User: What are the two sequences?

Expert: The target, a bacterial DUF2267 domain-containing protein, is: MAEDRDPQRRSGAPQDEEHAEERRELSIEERRARRSAMRASQTYARFIDHLCDRGGMSPSVAQQAAVSVLCGLEQRIQAEESQDLEAQLPRKLTELLHRCERHDADPRPSKFGRDELLKLVGEDLALNPDAVEPVVRAVMDAVRHQISEGEAEDVSAQLPADIRHLWLPTM

The starting design, a 71-residue minibinder, is: SMRRFAEYIFEEYEEQNGPIKSLEELVEILARFFDEEYVEVFVEFAKERGYSSDNLRDLFFEFLDEYFPDD

The predicted pose of the binder on its target:
């Protein structure tokens, strides 16, 4: 084959043709694959929707509750476990979580238990502590439904007993 | 369902801010709850269909019907 030529592969067209031919138009299979990927990208919205239903919360309150509860939860488990947990959570949730000042700043609070967790969440949501426990349980339940059973067990094993009681499913 | 969820986030927003008036405003609402890639596909859909301040919410529901017809 002769090649020497190249005044310019002018045919700049070849690159166009490559793109045009591949782009002829999305097949039915390609549209279905795109829909499936988009459905998977609804994970955060589904998580918040679930909280709205089970916790009786508006979308904004559900988002605030999820961030507040997870921030407190992660202060009580080891950093390696937090990373494993976050790997199974919706990306938008973890992005919001890392904006929480308690999560990353002066995070070495004294070891706290259930009552302090409920107080902190109540302050974040402007709720009386008496109204907070159902919210905390709803968030923890929603989180457990997003993650593997093995990850849920690993989290449970690191929690103090009074907080673990909030994390475990009710029977 | 996503339709019910979309109604929740739009109603919450509009109670405090009035009707959604622009695609940019709708995108900001959606971006709070959906991944960037998802919102980008919706924006492509909206530009292909054409939009105005009067049809923005309806357009998102049309998007759901077209892309997730079995929901």
């Amino acid at each position: 084959m002769a090649e020497d030529r190249d005044p310019q592969r002018r045919s700049g067209a070849p690159q166009d043709e490559e793109h045009a031919e591949e782009r002829r138009e999305l097949s039915i299979e390609e549209r279905r694959a795109r829909r499936s990927a988009m459905r998977a990208s609804q994970t955060y919205a589904r998580f918040i929707d679930h909280l709205c239903d089970r916790g009786g919360m508006s979308p904004s309150v559900a988002q605030q509750a999820a961030v507040s509860v997870l921030c407190g939860l992660e202060q009580r488990i080891q950093a390696e476990e937090s990373q494993d947990l976050e790997a199974q959570l919706p990306r938008k949730l973890t992005e919001l979580l890392h904006r929480c000042e308690r999560h990353d700043a002066d995070p070495r609070p004294s070891k706290f238990g259930r009552d302090e967790l409920l107080k902190l969440v109540g302050e974040d949501l402007a709720l009386n502590p008496d109204a907070v426990e159902p919210v905390v349980r709803a968030v923890m339940d929603a989180v457990r439904h997003q993650i593997s059973e093995g990850e849920a067990e690993d989290v449970s094993a690191q929690l103090p007993a009074d907080i673990r009681h909030l994390w475990l499913p009710t029977m | 369902s996503m339709r019910r969820f979309a109604e929740y986030i739009f109603e919450e927003y509009e109670e405090q801010n009035g009707p959604i008036k622009s695609l940019e405003e709708l995108v900001e609402i959606l971006a709070r709850f959906f991944d960037e890639e998802y919102v980008e596909v919706f924006v492509e859909f909206a530009k292909e269909r054409g939009y105005s301040s009067d049809n923005l919410r309806d357009l998102f529901f049309e998007f759901l019907d077209e892309y997730f017809p079995d929901d």

User: Where does the binder sit?

Expert: On a mostly helical surface. The target offers nonpolar side chains such as Met38, Ile48 and Pro59, with serines and charged residues around them. All structures and outcomes here are computed predictions, and no binding has been measured. Each variant is compared with the reference, the best design so far.

User: What's the verdict on F63K?

Expert: Strongly unfavourable, with much weaker predicted binding. Phe63, in the binder's fourth helix, rests against the target's Met38. With lysine there, no reliable binding position emerges. A charged side chain is probably a poor partner for the greasy methionine.

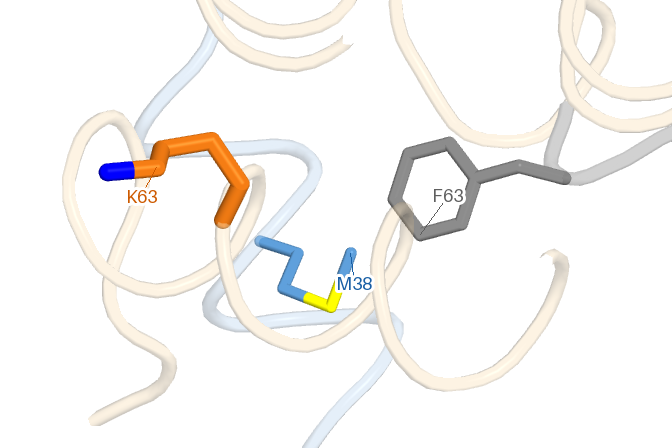
F63K overlaid on the earlier pose near target Met38, with the old side chain gray, the new one orange and the target blue. Only one of the repeated predictions is pictured each time, with dashes for its possible hydrogen bonds; only those that persist from model to model count as bonds in the text.

User: Does R32W improve binding, or is it a liability?

Expert: It's a large predicted liability. Arg32, in the binder's second helix, hydrogen-bonds to target Ser60. Tryptophan instead lies against target Tyr44, Ile48, Pro59 and Gln63, while binder Phe33 loses its hold on Ile48 and Pro59. The bulky ring seems to displace its neighbour, and new contacts elsewhere don't compensate.

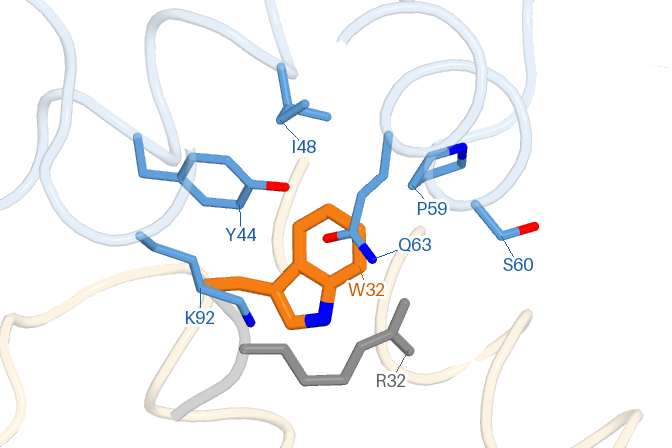
R32W, with the old binder overlaid on the new pose, near target Tyr44, Ile48, Pro59, Ser60 and Gln63.

User: Tag the Y38R variant: better, worse or tie.

Expert: Far worse, as predicted. Tyr38, in the binder's third helix, touches target Met38, Ser41 and Gln42 and hydrogen-bonds to that glutamine. Arginine leaves the binder's placement uncertain, likely because a flexible, charged chain cannot replace the ring's packing.

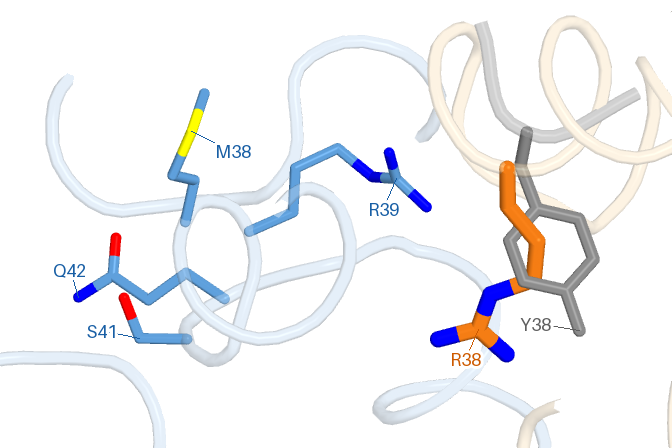
Y38R beside target Met38, Ser41 and Gln42.

User: Briefly, what is the expected effect of Y8R?

Expert: It's expected to enhance binding. Tyr8, in the binder's first helix, leans on target Cys52 and Pro59. Arginine keeps both contacts, adds salt bridges to target Asp49 and Asp53, and hydrogen-bonds to the Asp49 backbone. Pairing with this acidic patch plausibly outweighs losses elsewhere, including binder Glu37's salt bridge to target Arg91. This variant becomes the reference.

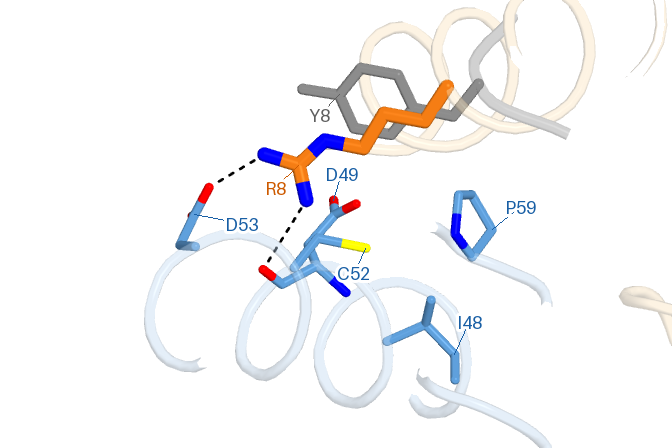
Y8R beside target Asp49, Cys52, Asp53 and Pro59.

User: Does R8N make the binder stickier?

Expert: No, it's predicted to be less sticky. Of the arginine's target contacts, asparagine keeps only Pro59. Short and uncharged, it forms neither salt bridge, which suggests that reach and positive charge matter here. Arg8 stays.

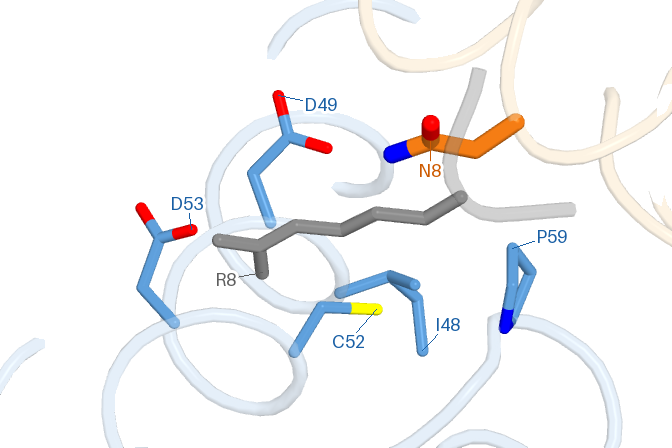
R8N beside target Asp49, Cys52, Asp53 and Pro59.

User: What's the verdict on D35W?

Expert: Unfavourable, with weaker modelled binding. Asp35, in a binder loop, hydrogen-bonds through its backbone to target Ser41. Tryptophan gives that up to lie against target Ala37 and Arg91, and binder Val41 loses touch with target Met38. The ring may be too bulky for this loop.

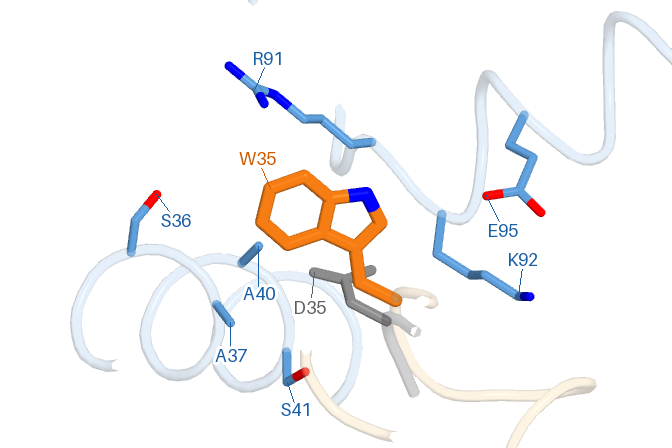
D35W beside target Ala37, Ser41 and Arg91.

User: Is E12D an improvement or a liability?

Expert: A predicted liability. Glu12, in the binder's first helix, nestles against target Ser58, Pro59 and Ser60, hydrogen-bonding to both serines and the Ser60 backbone. Aspartate retains only the Pro59 contact and a bond to Ser60. It has the same charge but is one carbon shorter, apparently too short to complete the network.

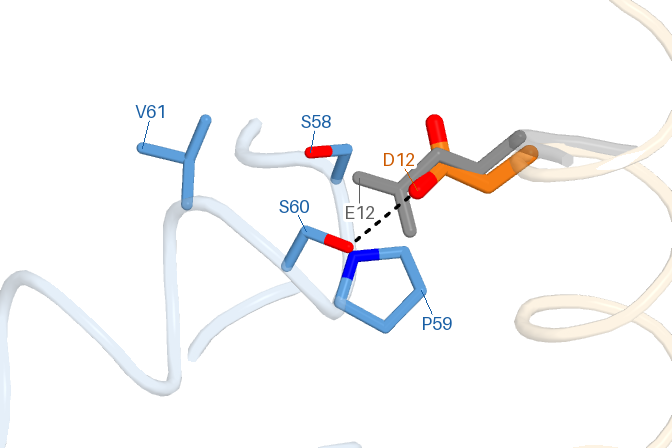
E12D beside target Ser58, Pro59 and Ser60.

User: Is F63I better, worse or a tie?

Expert: Worse in the prediction. The binder's Phe63 reaches target Met38, whereas isoleucine makes no lasting contact with the target. Being nonpolar seems insufficient without the ring's reach.

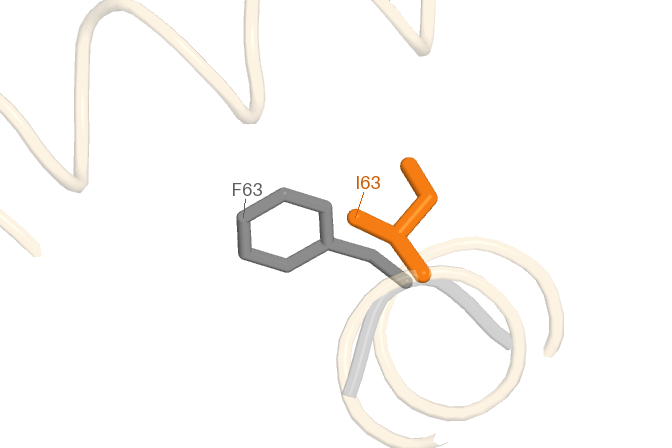
F63I, with the old binder overlaid on the new pose and no target residue near enough to draw.

User: What effect is expected from F68N?

Expert: Essentially none. Phe68, in the binder's tail, touches target Met38 and Gln42. Asparagine trades that packing for a hydrogen bond to Gln42, perhaps an even exchange. The reference keeps Phe68.

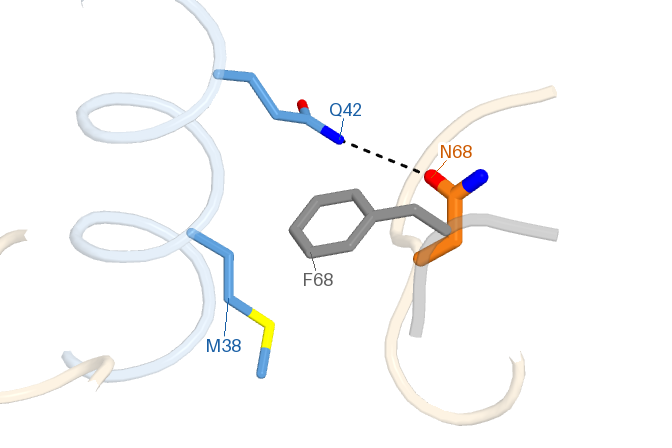
F68N beside target Met38 and Gln42.

User: Does Y38F make the binder stickier?

Expert: Yes, it's predicted to be stickier. In the reference, binder Tyr38 contacts target Met38 and Ser41 but no longer hydrogen-bonds to Gln42. Phenylalanine keeps both contacts, so it may help by shedding a hydroxyl that lacks a target partner. The nearby binder loop adjusts too: Phe34 gains contact with target Ser41 and a backbone bond to Lys92, while Asp35 loses its bond to Ser41. This is the new reference, carrying Y8R and Y38F.

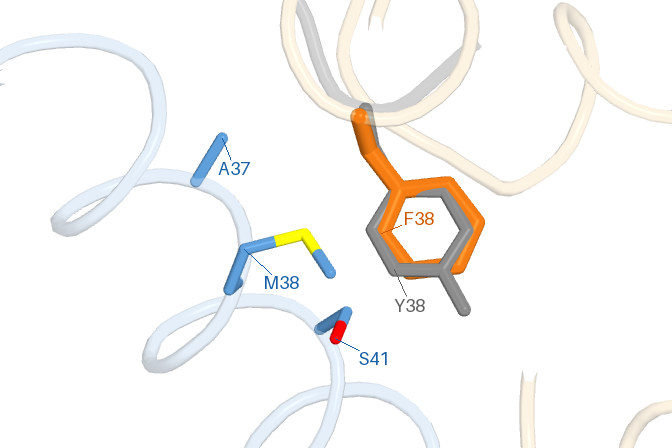
Y38F beside target Ala37, Met38 and Ser41.

User: What's the verdict on D35S?

Expert: Neutral, with predicted binding about unchanged. Binder Asp35 now forms a salt bridge with target Arg91 but also sits near the like-charged Glu95. Serine merely grazes target Ala37. Losing an attraction and a repulsion together may cancel out, and Asp35 stays.

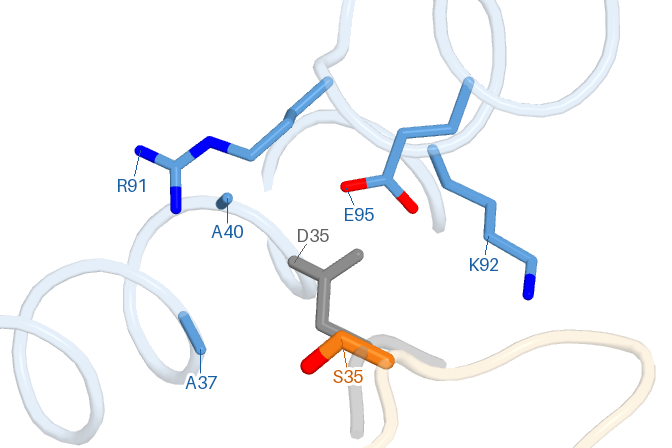
D35S beside target Ala37, Arg91 and Glu95.

User: Does V41L help, or is it a liability?

Expert: It's a large liability in the prediction. Val41, in the binder's third helix, sits against target Arg34. Leucine meets Met38 instead, and the whole binder shifts. Its Met2 moves from target Ser41 and Gln42 to Ala45, Arg46 and Asp49, and its Ser1 loses a backbone bond to Asp49. There may be no room for the extra carbon.

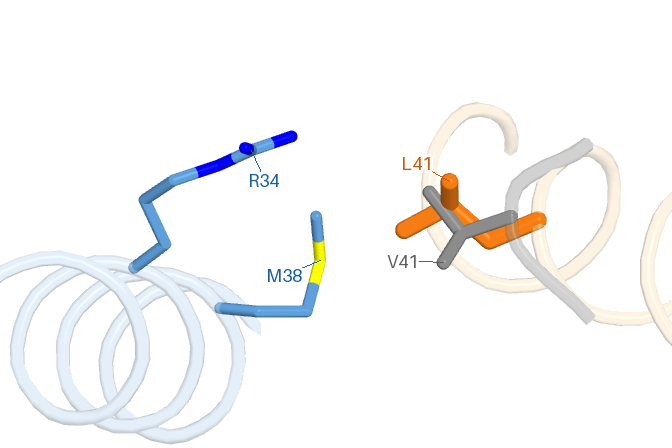
V41L beside target Arg34 and Met38.

User: Tag F38N: better, worse or tie.

Expert: Worse, by prediction. Asparagine hydrogen-bonds to target Ser41 and the Ala37 backbone, but abandons the Met38 contact that binder Phe38 makes. Binder Phe34 also loses touch with Ser41. Polar bonds seem a poor substitute for a ring against methionine.

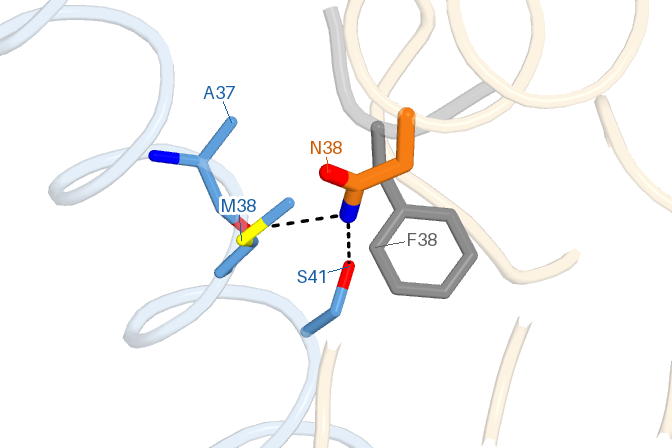
F38N beside target Ala37, Met38 and Ser41.

User: What should I expect from R32F?

Expert: Little or no effect on predicted binding. In the reference, binder Arg32 bonds to target Gln63 through its backbone. Phenylalanine keeps that bond, adds another to target Lys92, and touches Ser60 and Gln63. Unlike tryptophan, it doesn't take over the Ile48 and Pro59 patch. The contacts don't explain why its additions bring no gain. Arg32 stays.

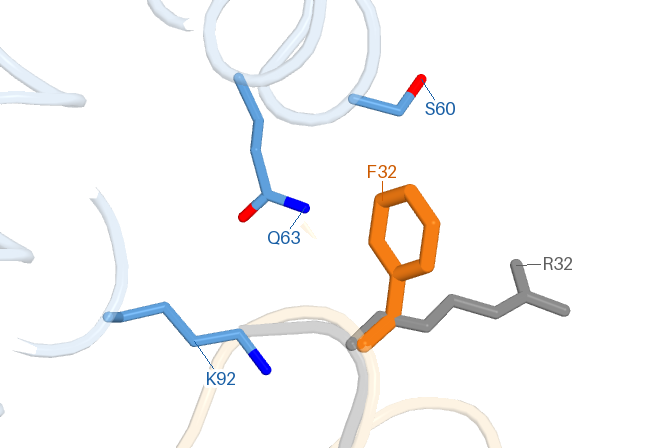
R32F beside target Ser60, Gln63 and Lys92.

User: Does D35E make the binder stickier?

Expert: No, it's modelled as about equally sticky. Glutamate keeps the salt bridge to target Arg91 and adds packing against Ala37 and Ala40, plus hydrogen bonds with Ser41 and Lys92. However, it remains near target Glu95, and binder Phe34 and Glu37 each lose a contact, which may offset the gains. The reference stands.

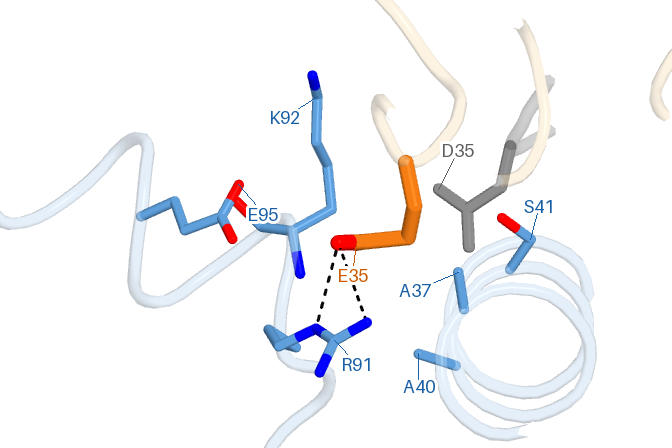
D35E beside target Ala37, Ala40, Ser41, Arg91, Lys92 and Glu95.

User: Which design comes out best overall?

Expert: The one carrying Y8R and Y38F, predicted to be far better than the start, with a confidently modelled interface. Its sequence is: SMRRFAERIFEEYEEQNGPIKSLEELVEILARFFDEEFVEVFVEFAKERGYSSDNLRDLFFEFLDEYFPDD

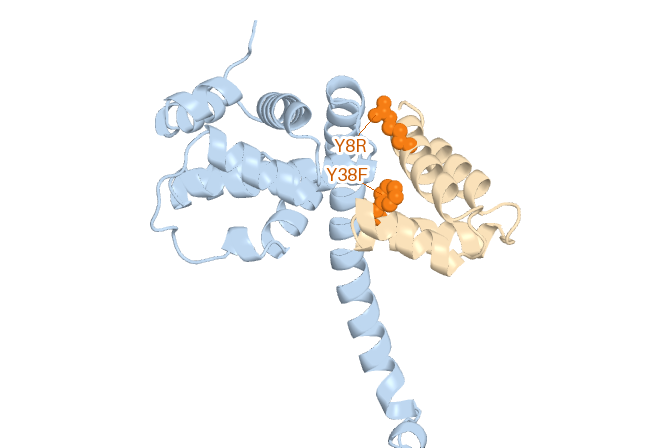
The final complex, with the target pale blue, the binder pale orange and the changed side chains as orange spheres.

User: So what does this target want from a binder?

Expert: The predictions favor a long, positive side chain at binder position 8, reaching target Asp49 and Asp53, and glutamate at 12, bonding to target Ser58 and Ser60. Around target Met38 they favor aromatic rings, with phenylalanine the best of those tried at binder positions 38 and 63. Position 41 does better with compact valine than leucine.

Other binder positions are more forgiving: 32 accepts phenylalanine, 35 serine or glutamate, and 68 asparagine, all without predicted gain. The predictions argue against shortening 8 or 12, replacing the rings at 38 or 63 with polar or charged residues, and putting tryptophan at 32 or 35.